The target was an iron-sulfur cluster binding protein from Synechococcales.

Target sequence: MKRRLTIHFPRETVHHPITYRLAVDFDIAAKILRAQIAPNQSGTMVVELSGDIDELDAAEQWLEDLGLGLDRAPGEIRIDRSRCVDCGICASVCPSGALRSRPPAWRLEFRAQHCLVCEQCIPSCPVDAIDLVLEAR

Starting minibinder sequence: NHRIRRLMRRVRRKMLQTEAHLFRLFLYAQNNSDSGRMRRYYFEDYMHHIDRIYTNYYRAMDKLAALL

Predicted complex (target, then binder):
């Protein structure tokens, strides 16, 4: 089972060894997809967690008990095909292969069902063809 | 063609920015790993992404240069 989380670290909490504890205490593999640390040592981390559902639920409670903010707000990655130049940079940073570029056409492909919504592709686009769309509820 | 050269400069700039970003993610993952297994996992993941970014970059630049 895989879950994508955005973890918000309050001031001076970015030093918690959460990936180690996730592996040892919960048998969860954590892949860091994005990380930012502000000057006040607060931070934001986007991670993909892989593990059993019960362990994932327990781990999320543990992260909240540490005082970390968790956010799973969904969205959709959208690509403006008219702007895309098929350079493949976004496919190079895509952790799941949802974005890929393959011979012989090298046309950028987007398989939304594999997308983790990690947003790594957005800043990589030289023509700003990629954005995040939040669906109204 | 001025437009093609400008696009090539933007592609190069974004590749360099993306490479730097991948390296910072790698360093952050290394600093948050307490085991050699996790460090090797993040290193191998980083090397895979670096290989792909350079492969895609040189292909894209060759295609654009052919339009000059």
């Amino acid at each position: 089972m895989k879950r994508r989380l955005t973890i918000h670290f309050p001031r001076e909490t970015v030093h918690h060894p959460i990936t180690y504890r996730l592996a040892v205490d919960f048998d969860i593999a954590a892949k860091i997809l994005r990380a930012q640390i502000a000057p006040n040592q607060s931070g934001t981390m986007v991670v993909e967690l892989s593990g059993d559902i019960d362990e994932l639920d327990a781990a999320e409670q543990w992260l909240e008990d540490l005082g970390l903010g968790l956010d799973r707000a969904p969205g959709e990655i959208r690509i403006d095909r008219s702007r895309c130049v098929d350079c493949g940079i976004c496919a190079s940073v895509c952790p799941s292969g949802a974005l890929r570029s393959r011979p012989p056409a090298w046309r950028l492909e987007f398989r939304a069902q594999h997308c983790l919504v990690c947003e790594q592709c957005i800043p990589s686009c030289p023509v700003d063809a990629i954005d995040l769309v939040l669906e109204a509820r | 063609n001025h437009r093609i050269r400008r696009l090539m400069r933007r592609v190069r700039r974004k590749m360099l920015q993306t490479e730097a970003h991948l390296f910072r993610l790698f360093l952050y993952a290394q600093n948050n790993s307490d085991s050699g297994r996790m460090r090797r996992y993040y290193f191998e993941d980083y090397m895979h992404h670096i290989d792909r970014i350079y492969t895609n970059y040189y292909r894209a630049m060759d295609k654009l240069a052919a339009l000059l």

All structures and outcomes were predicted rather than measured, and real binding may differ.

## Mutant 1

With T to R at position 18 and D to L at position 34, the binder was predicted to bind worse than the starting design, which remained the baseline. Neither design could be placed reliably on the target, so contacts could not explain these helix 1 and loop substitutions.

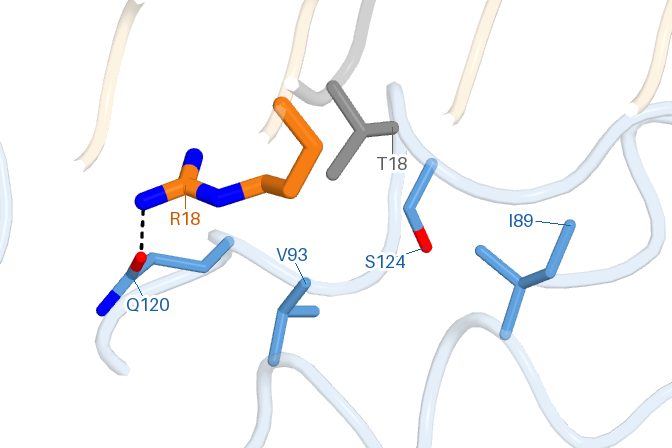
T to R at position 18 (old side chain gray, new orange), with target I89, V93, Q120 and S124 in blue. In every panel, a dashed line is a polar contact in that particular model; the text follows the consensus of the predictions, so the two can differ.

## Mutant 2

After R to E at position 10 (helix 1) and D to W at position 34 (loop), binding was expected to be poorer. The binding mode stayed uncertain, and the baseline was kept.

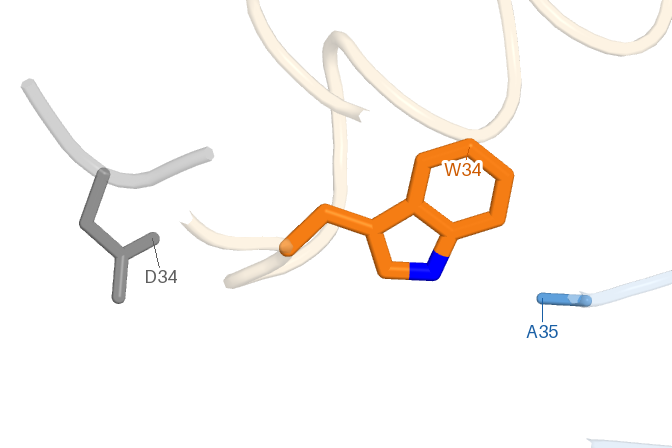
D to W at position 34 near target A35, with the old binder superposed on the new pose.

## Mutant 3

H to D at position 49 and I to S at position 53, both in helix 2, diminished predicted affinity. There was again no dependable complex to interpret, and neither was retained.

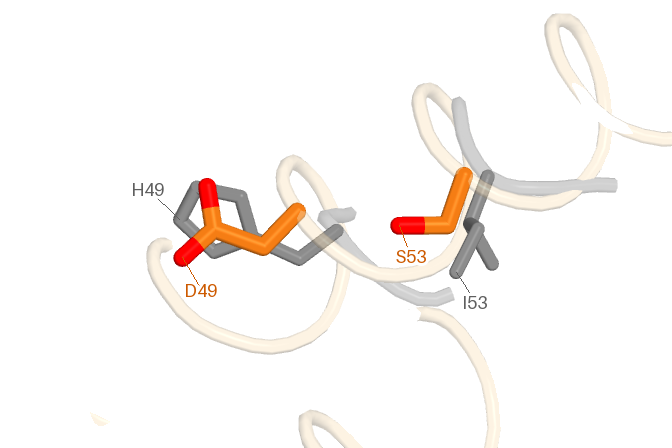
H to D at position 49 and I to S at position 53, with the old binder superposed on the new pose.

## Mutant 4

Y to E at position 41 and A to F at position 60, both in helix 2, gave a large predicted improvement. The binder now adopted a defined pose, with its F60 against target V85, D86 and C87, while its E41 made no persistent contact. The aromatic ring may have anchored the helix on this target loop, although neither substitution was tested alone. This mutant became the baseline.

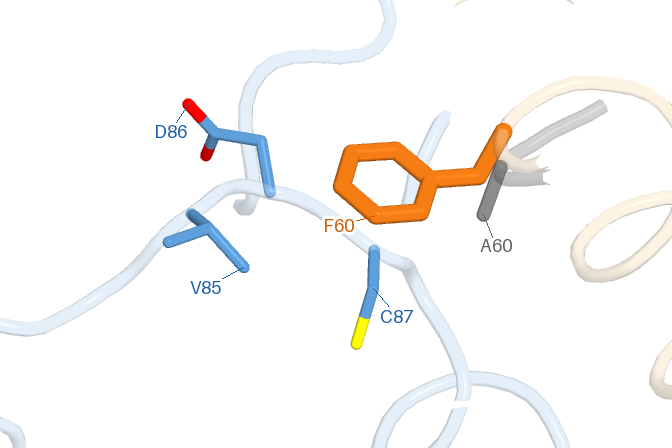
A to F at position 60, with target V85, D86 and C87.

## Mutant 5

With D to F at position 45 and R to K at position 59, the binder was predicted to bind far worse. In helix 2, position 45 exchanged a salt bridge with target K31 for packing against target P95. Binder K59 still met target W106 but lacked arginine's hydrogen bonds to the backbone of target D86 and C87, perhaps because lysine is shorter and has fewer donors. Either loss could have contributed, and the baseline stood.

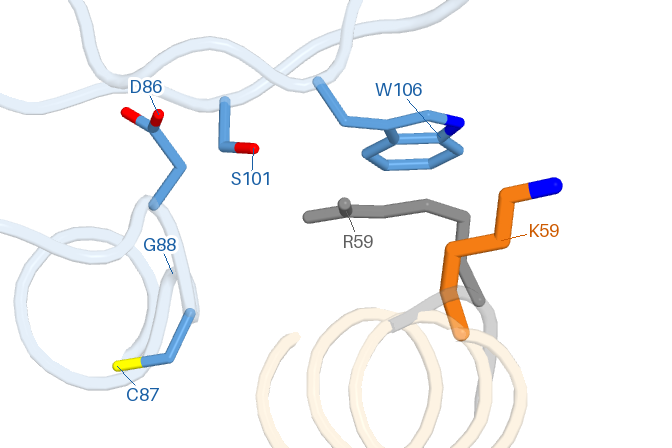
R to K at position 59, with target D86, C87 and W106.

## Mutant 6

After Y to L at position 28 and N to L at position 56, poorer binding was expected. In helix 1, Y28 had covered target I32, A35 and M45, whereas leucine only grazed the first two. In helix 2, L56 lay against target G88, S92 and W106 but could not reproduce asparagine's hydrogen bonds to S92 and the G88 backbone. Reduced aromatic coverage and lost polar pairing were both plausible causes. The pair was discarded.

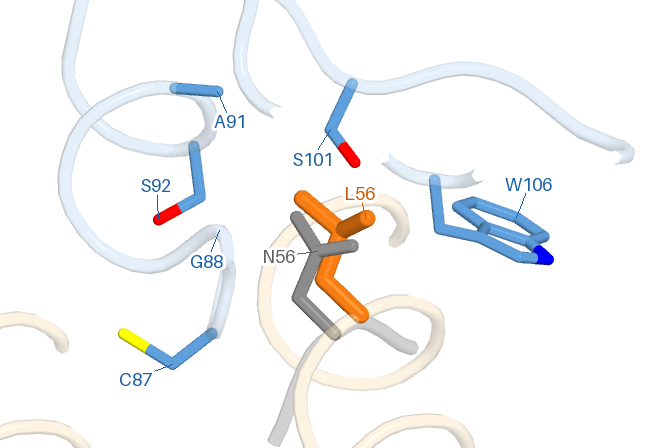
N to L at position 56, with target G88, S92 and W106.

## Mutant 7

K to F at position 14 and M to H at position 38 lowered computed affinity. In helix 1, F14 preserved packing against target S124, C125 and P126 but lost lysine's hydrogen bond to the target P123 backbone. Binder position 38 had no lasting contact in either form, making position 14 the likelier cause. Neither was kept.

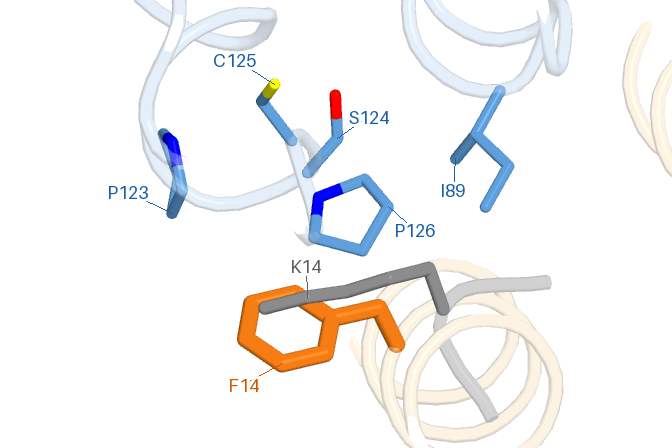
K to F at position 14, with target P123, S124, C125 and P126.

## Mutant 8

N to S at position 32 and F to Y at position 60 produced a predicted impairment. Binder S32 only brushed target T19, where N32 had formed a backbone hydrogen bond. Binder Y60 retained the ring's packing and added a hydrogen bond to the target V85 backbone. That bond apparently did not offset the loss at T19 or a possible cost of desolvating the hydroxyl. The baseline was unchanged.

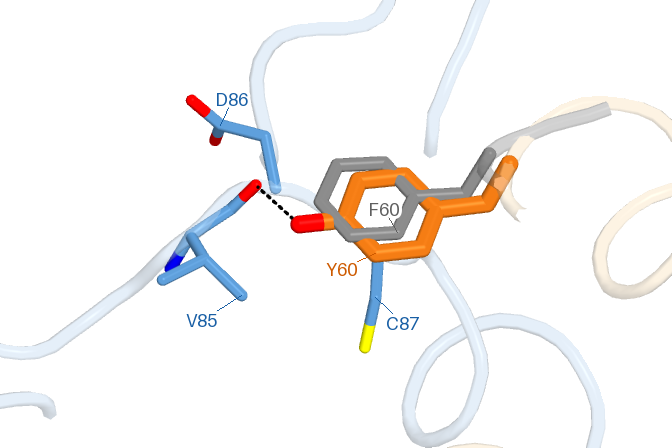
F to Y at position 60, with target V85, D86 and C87.

## Mutant 9

With H to S at position 49 and F to D at position 60, modelled binding was far worse. Binder H49 had rested on target V93, and binder F60 on target V85, D86 and C87, but the mutant had no reliable pose. Removing both rings and bringing a negative charge near target D86 plausibly undermined docking. Both substitutions were dropped.

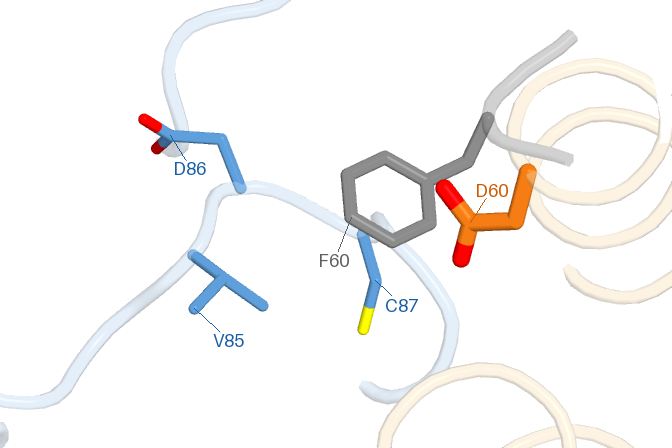
F to D at position 60 near target V85, D86 and C87, with the mutant superposed on the earlier pose.

## Mutant 10

After M to F at position 15 and E to Y at position 41, binding was expected to be better. Binder position 15 only skimmed target I89 in either form. The restored tyrosine packed against target K31 and hydrogen bonded to it, which may have outweighed contacts lost between binder L25 and target I32 and between binder R52 and target C94. A contribution from F15 could not be excluded, and both entered the baseline.

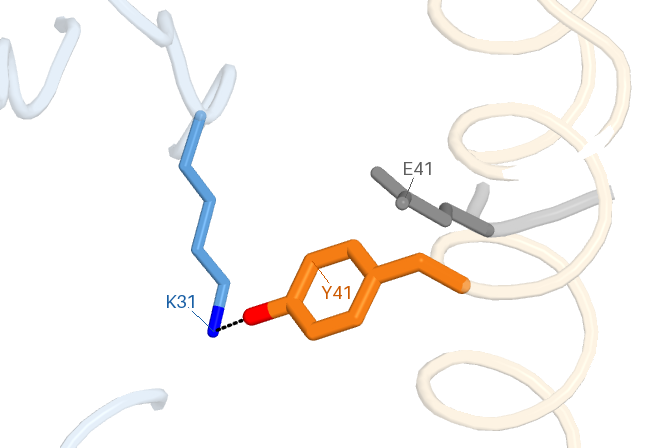
E to Y at position 41, with target K31.

## Mutant 11

L to Y at position 7 and K to L at position 14 sharply diminished predicted affinity. Binder L7 had lightly touched target V85 and V127, and the mutant could not be placed with confidence. Leucine's inability to donate a side-chain hydrogen bond to target P123 was one possible reason, and crowding by tyrosine another. The baseline was retained.

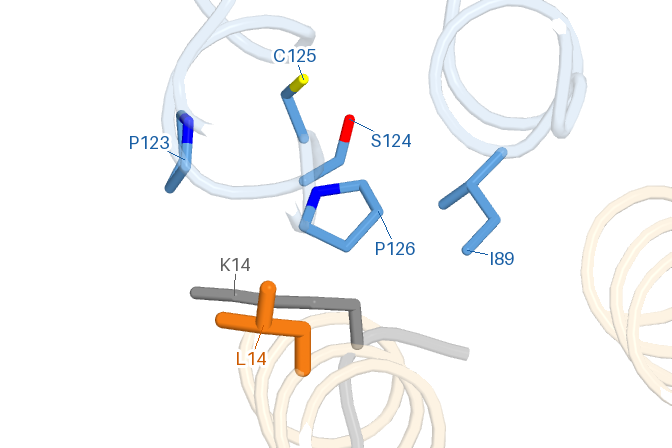
K to L at position 14, with target P123, S124, C125 and P126.

## Mutant 12

R to V at position 10 and K to I at position 14 gave a large predicted impairment. Binder V10 still contacted target P126. Binder I14 packed against target I89, S124 and P126 without bonding to P123, and binder T18 lost contact with target V93. This again suggested that hydrophobic packing could not replace the lysine's hydrogen bond. Neither was carried forward.

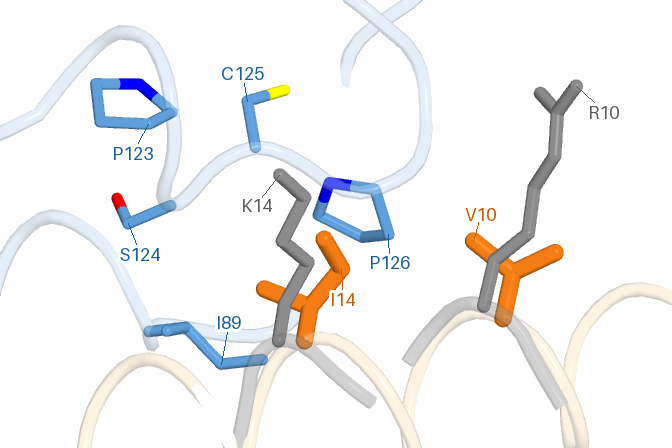
K to I at position 14 and R to V at position 10, with target I89, P123, S124 and P126.

## Mutant 13

With R to I at position 52 and I to L at position 53, the binder was predicted to bind better. In helix 2, I52 packed against target A91 and S92, and L53 against target I89 and S92. Hydrogen bonds disappeared at both positions, as did those from binder N56 to target S92 and binder R59 to target C87. A closer nonpolar fit to this largely hydrophobic target helix may have more than compensated. The pair joined the baseline.

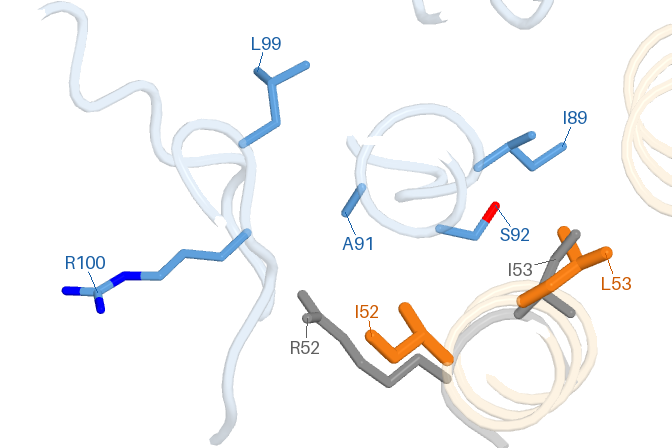
R to I at position 52 and I to L at position 53, with target I89, A91 and S92.

## Mutant 14

After Y to Q at position 42 and H to Y at position 49, binding was expected to be comparable. Binder position 42 lost its hydrogen bond to the target A30 backbone. Position 49 traded a bond to the target S92 backbone for bonds to target K31 and the P95 backbone, plus packing against S92 and P95. Gains and losses may have cancelled, and the baseline stood.

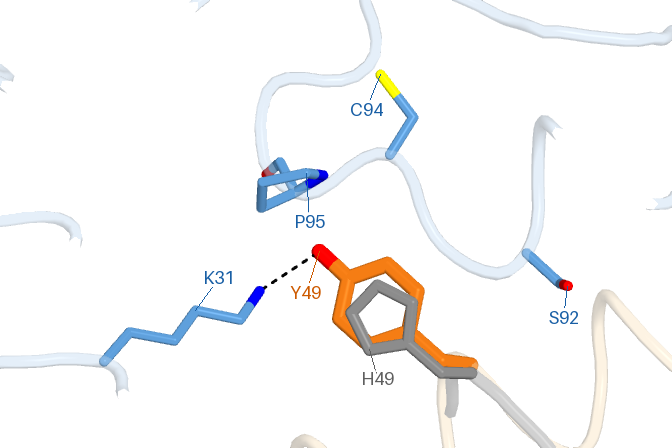
H to Y at position 49, with target K31, S92 and P95.

## Mutant 15

R to A at position 10 and N to G at position 32 left computed affinity about the same. Binder position 10 remained marginal to target P126, while G32 lost the backbone hydrogen bond to target T19, suggesting that it was dispensable in this background. Neither was adopted.

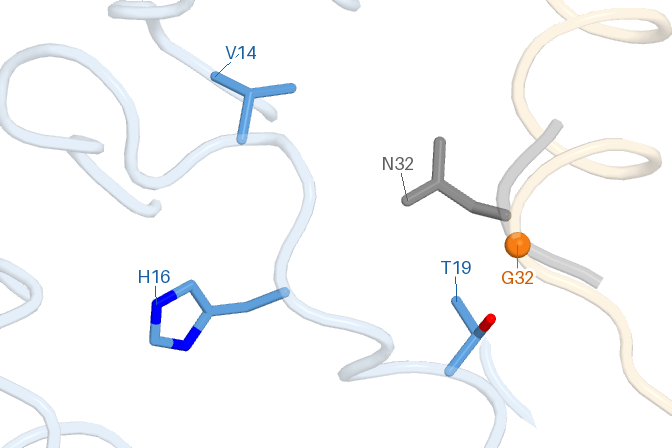
N to G at position 32, with target V14, H16 and T19.

## Mutant 16

L to Q at position 25 and Y to F at position 28 made little predicted difference. In helix 1, position 25 exchanged packing against target L33 and R34 for a hydrogen bond to target Q120. Binder F28 kept target A35, I37 and M45 and met V14 instead of I32, so a ring without the hydroxyl appeared adequate. Binder D45 also lost its salt bridge with target K31. The baseline was kept.

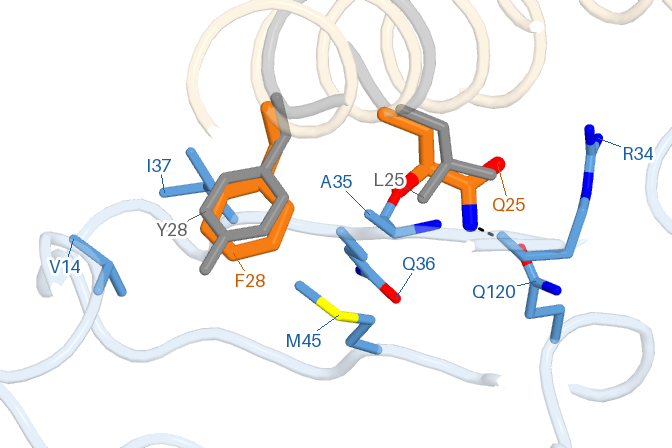
L to Q at position 25 and Y to F at position 28, with target V14, A35, I37, M45 and Q120.

## Mutant 17

With A to R at position 29 and D to Y at position 34, modelled binding was worse. Binder R29 packed against target I32, which alanine had only grazed, and bonded to its backbone. In the binder loop, Y34 reached target A23 as well as Y20. These and other gains may have been outweighed by loss of the salt bridge from binder D45 to target K31 and the bond from binder H49 to target S92. The pair was discarded.

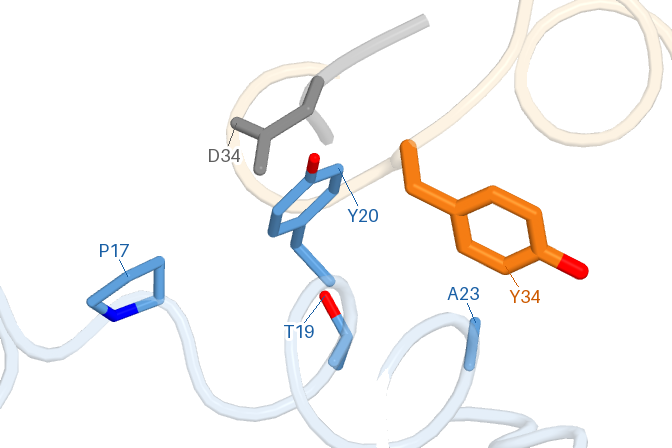
D to Y at position 34, with target Y20 and A23.

## Mutant 18

After L to Q at position 25 and D to Y at position 34, poorer binding was expected. Binder Q25 again bonded to target Q120, and binder Y34 again covered target Y20 and A23. Because Q25 had been tolerated in mutant 16, Y34 was the likelier liability, although its contacts did not show why. The baseline was unchanged.

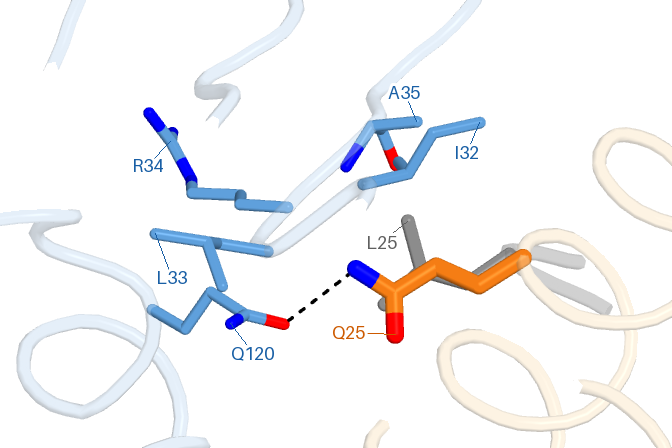
L to Q at position 25, with target L33, R34 and Q120.

## Final design and target preferences

Mutant 13 was the best design, with predicted binding far above that of the start, from which it differed by F15, I52, L53 and F60.

Final sequence: NHRIRRLMRRVRRKFLQTEAHLFRLFLYAQNNSDSGRMRRYYFEDYMHHIDILYTNYYRFMDKLAALL

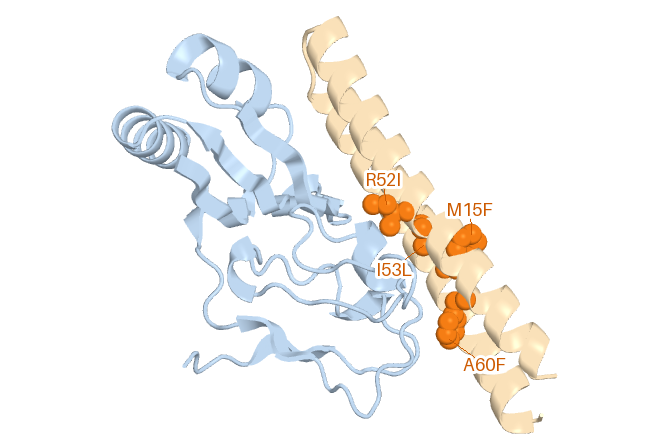
The final complex, with the target pale blue, the binder pale orange and side chains differing from the start as orange spheres.

Because substitutions were paired, preferences at individual positions remained inferences. On binder helix 2, the predictions favored phenylalanine at position 60 against target V85 to C87, and aliphatic side chains at positions 52 and 53 against target I89, A91 and S92. They also favored hydrogen bond donors facing the target's loop backbone: binder K14 for target P123, N56 for target G88 and R59 for target D86. An aromatic ring at binder position 28 suited the target's hydrophobic strands, and binder D45 complemented target K31, although one mutant lost that bridge without an evident penalty.

Binder positions 10, 25, 32, 42 and 49 tolerated change in some pairings. The predictions disfavored mutants with hydrophobic residues at positions 14, 45 or 56, leucine at 28, lysine at 59, aspartate at 60, or a bulky replacement for binder D34.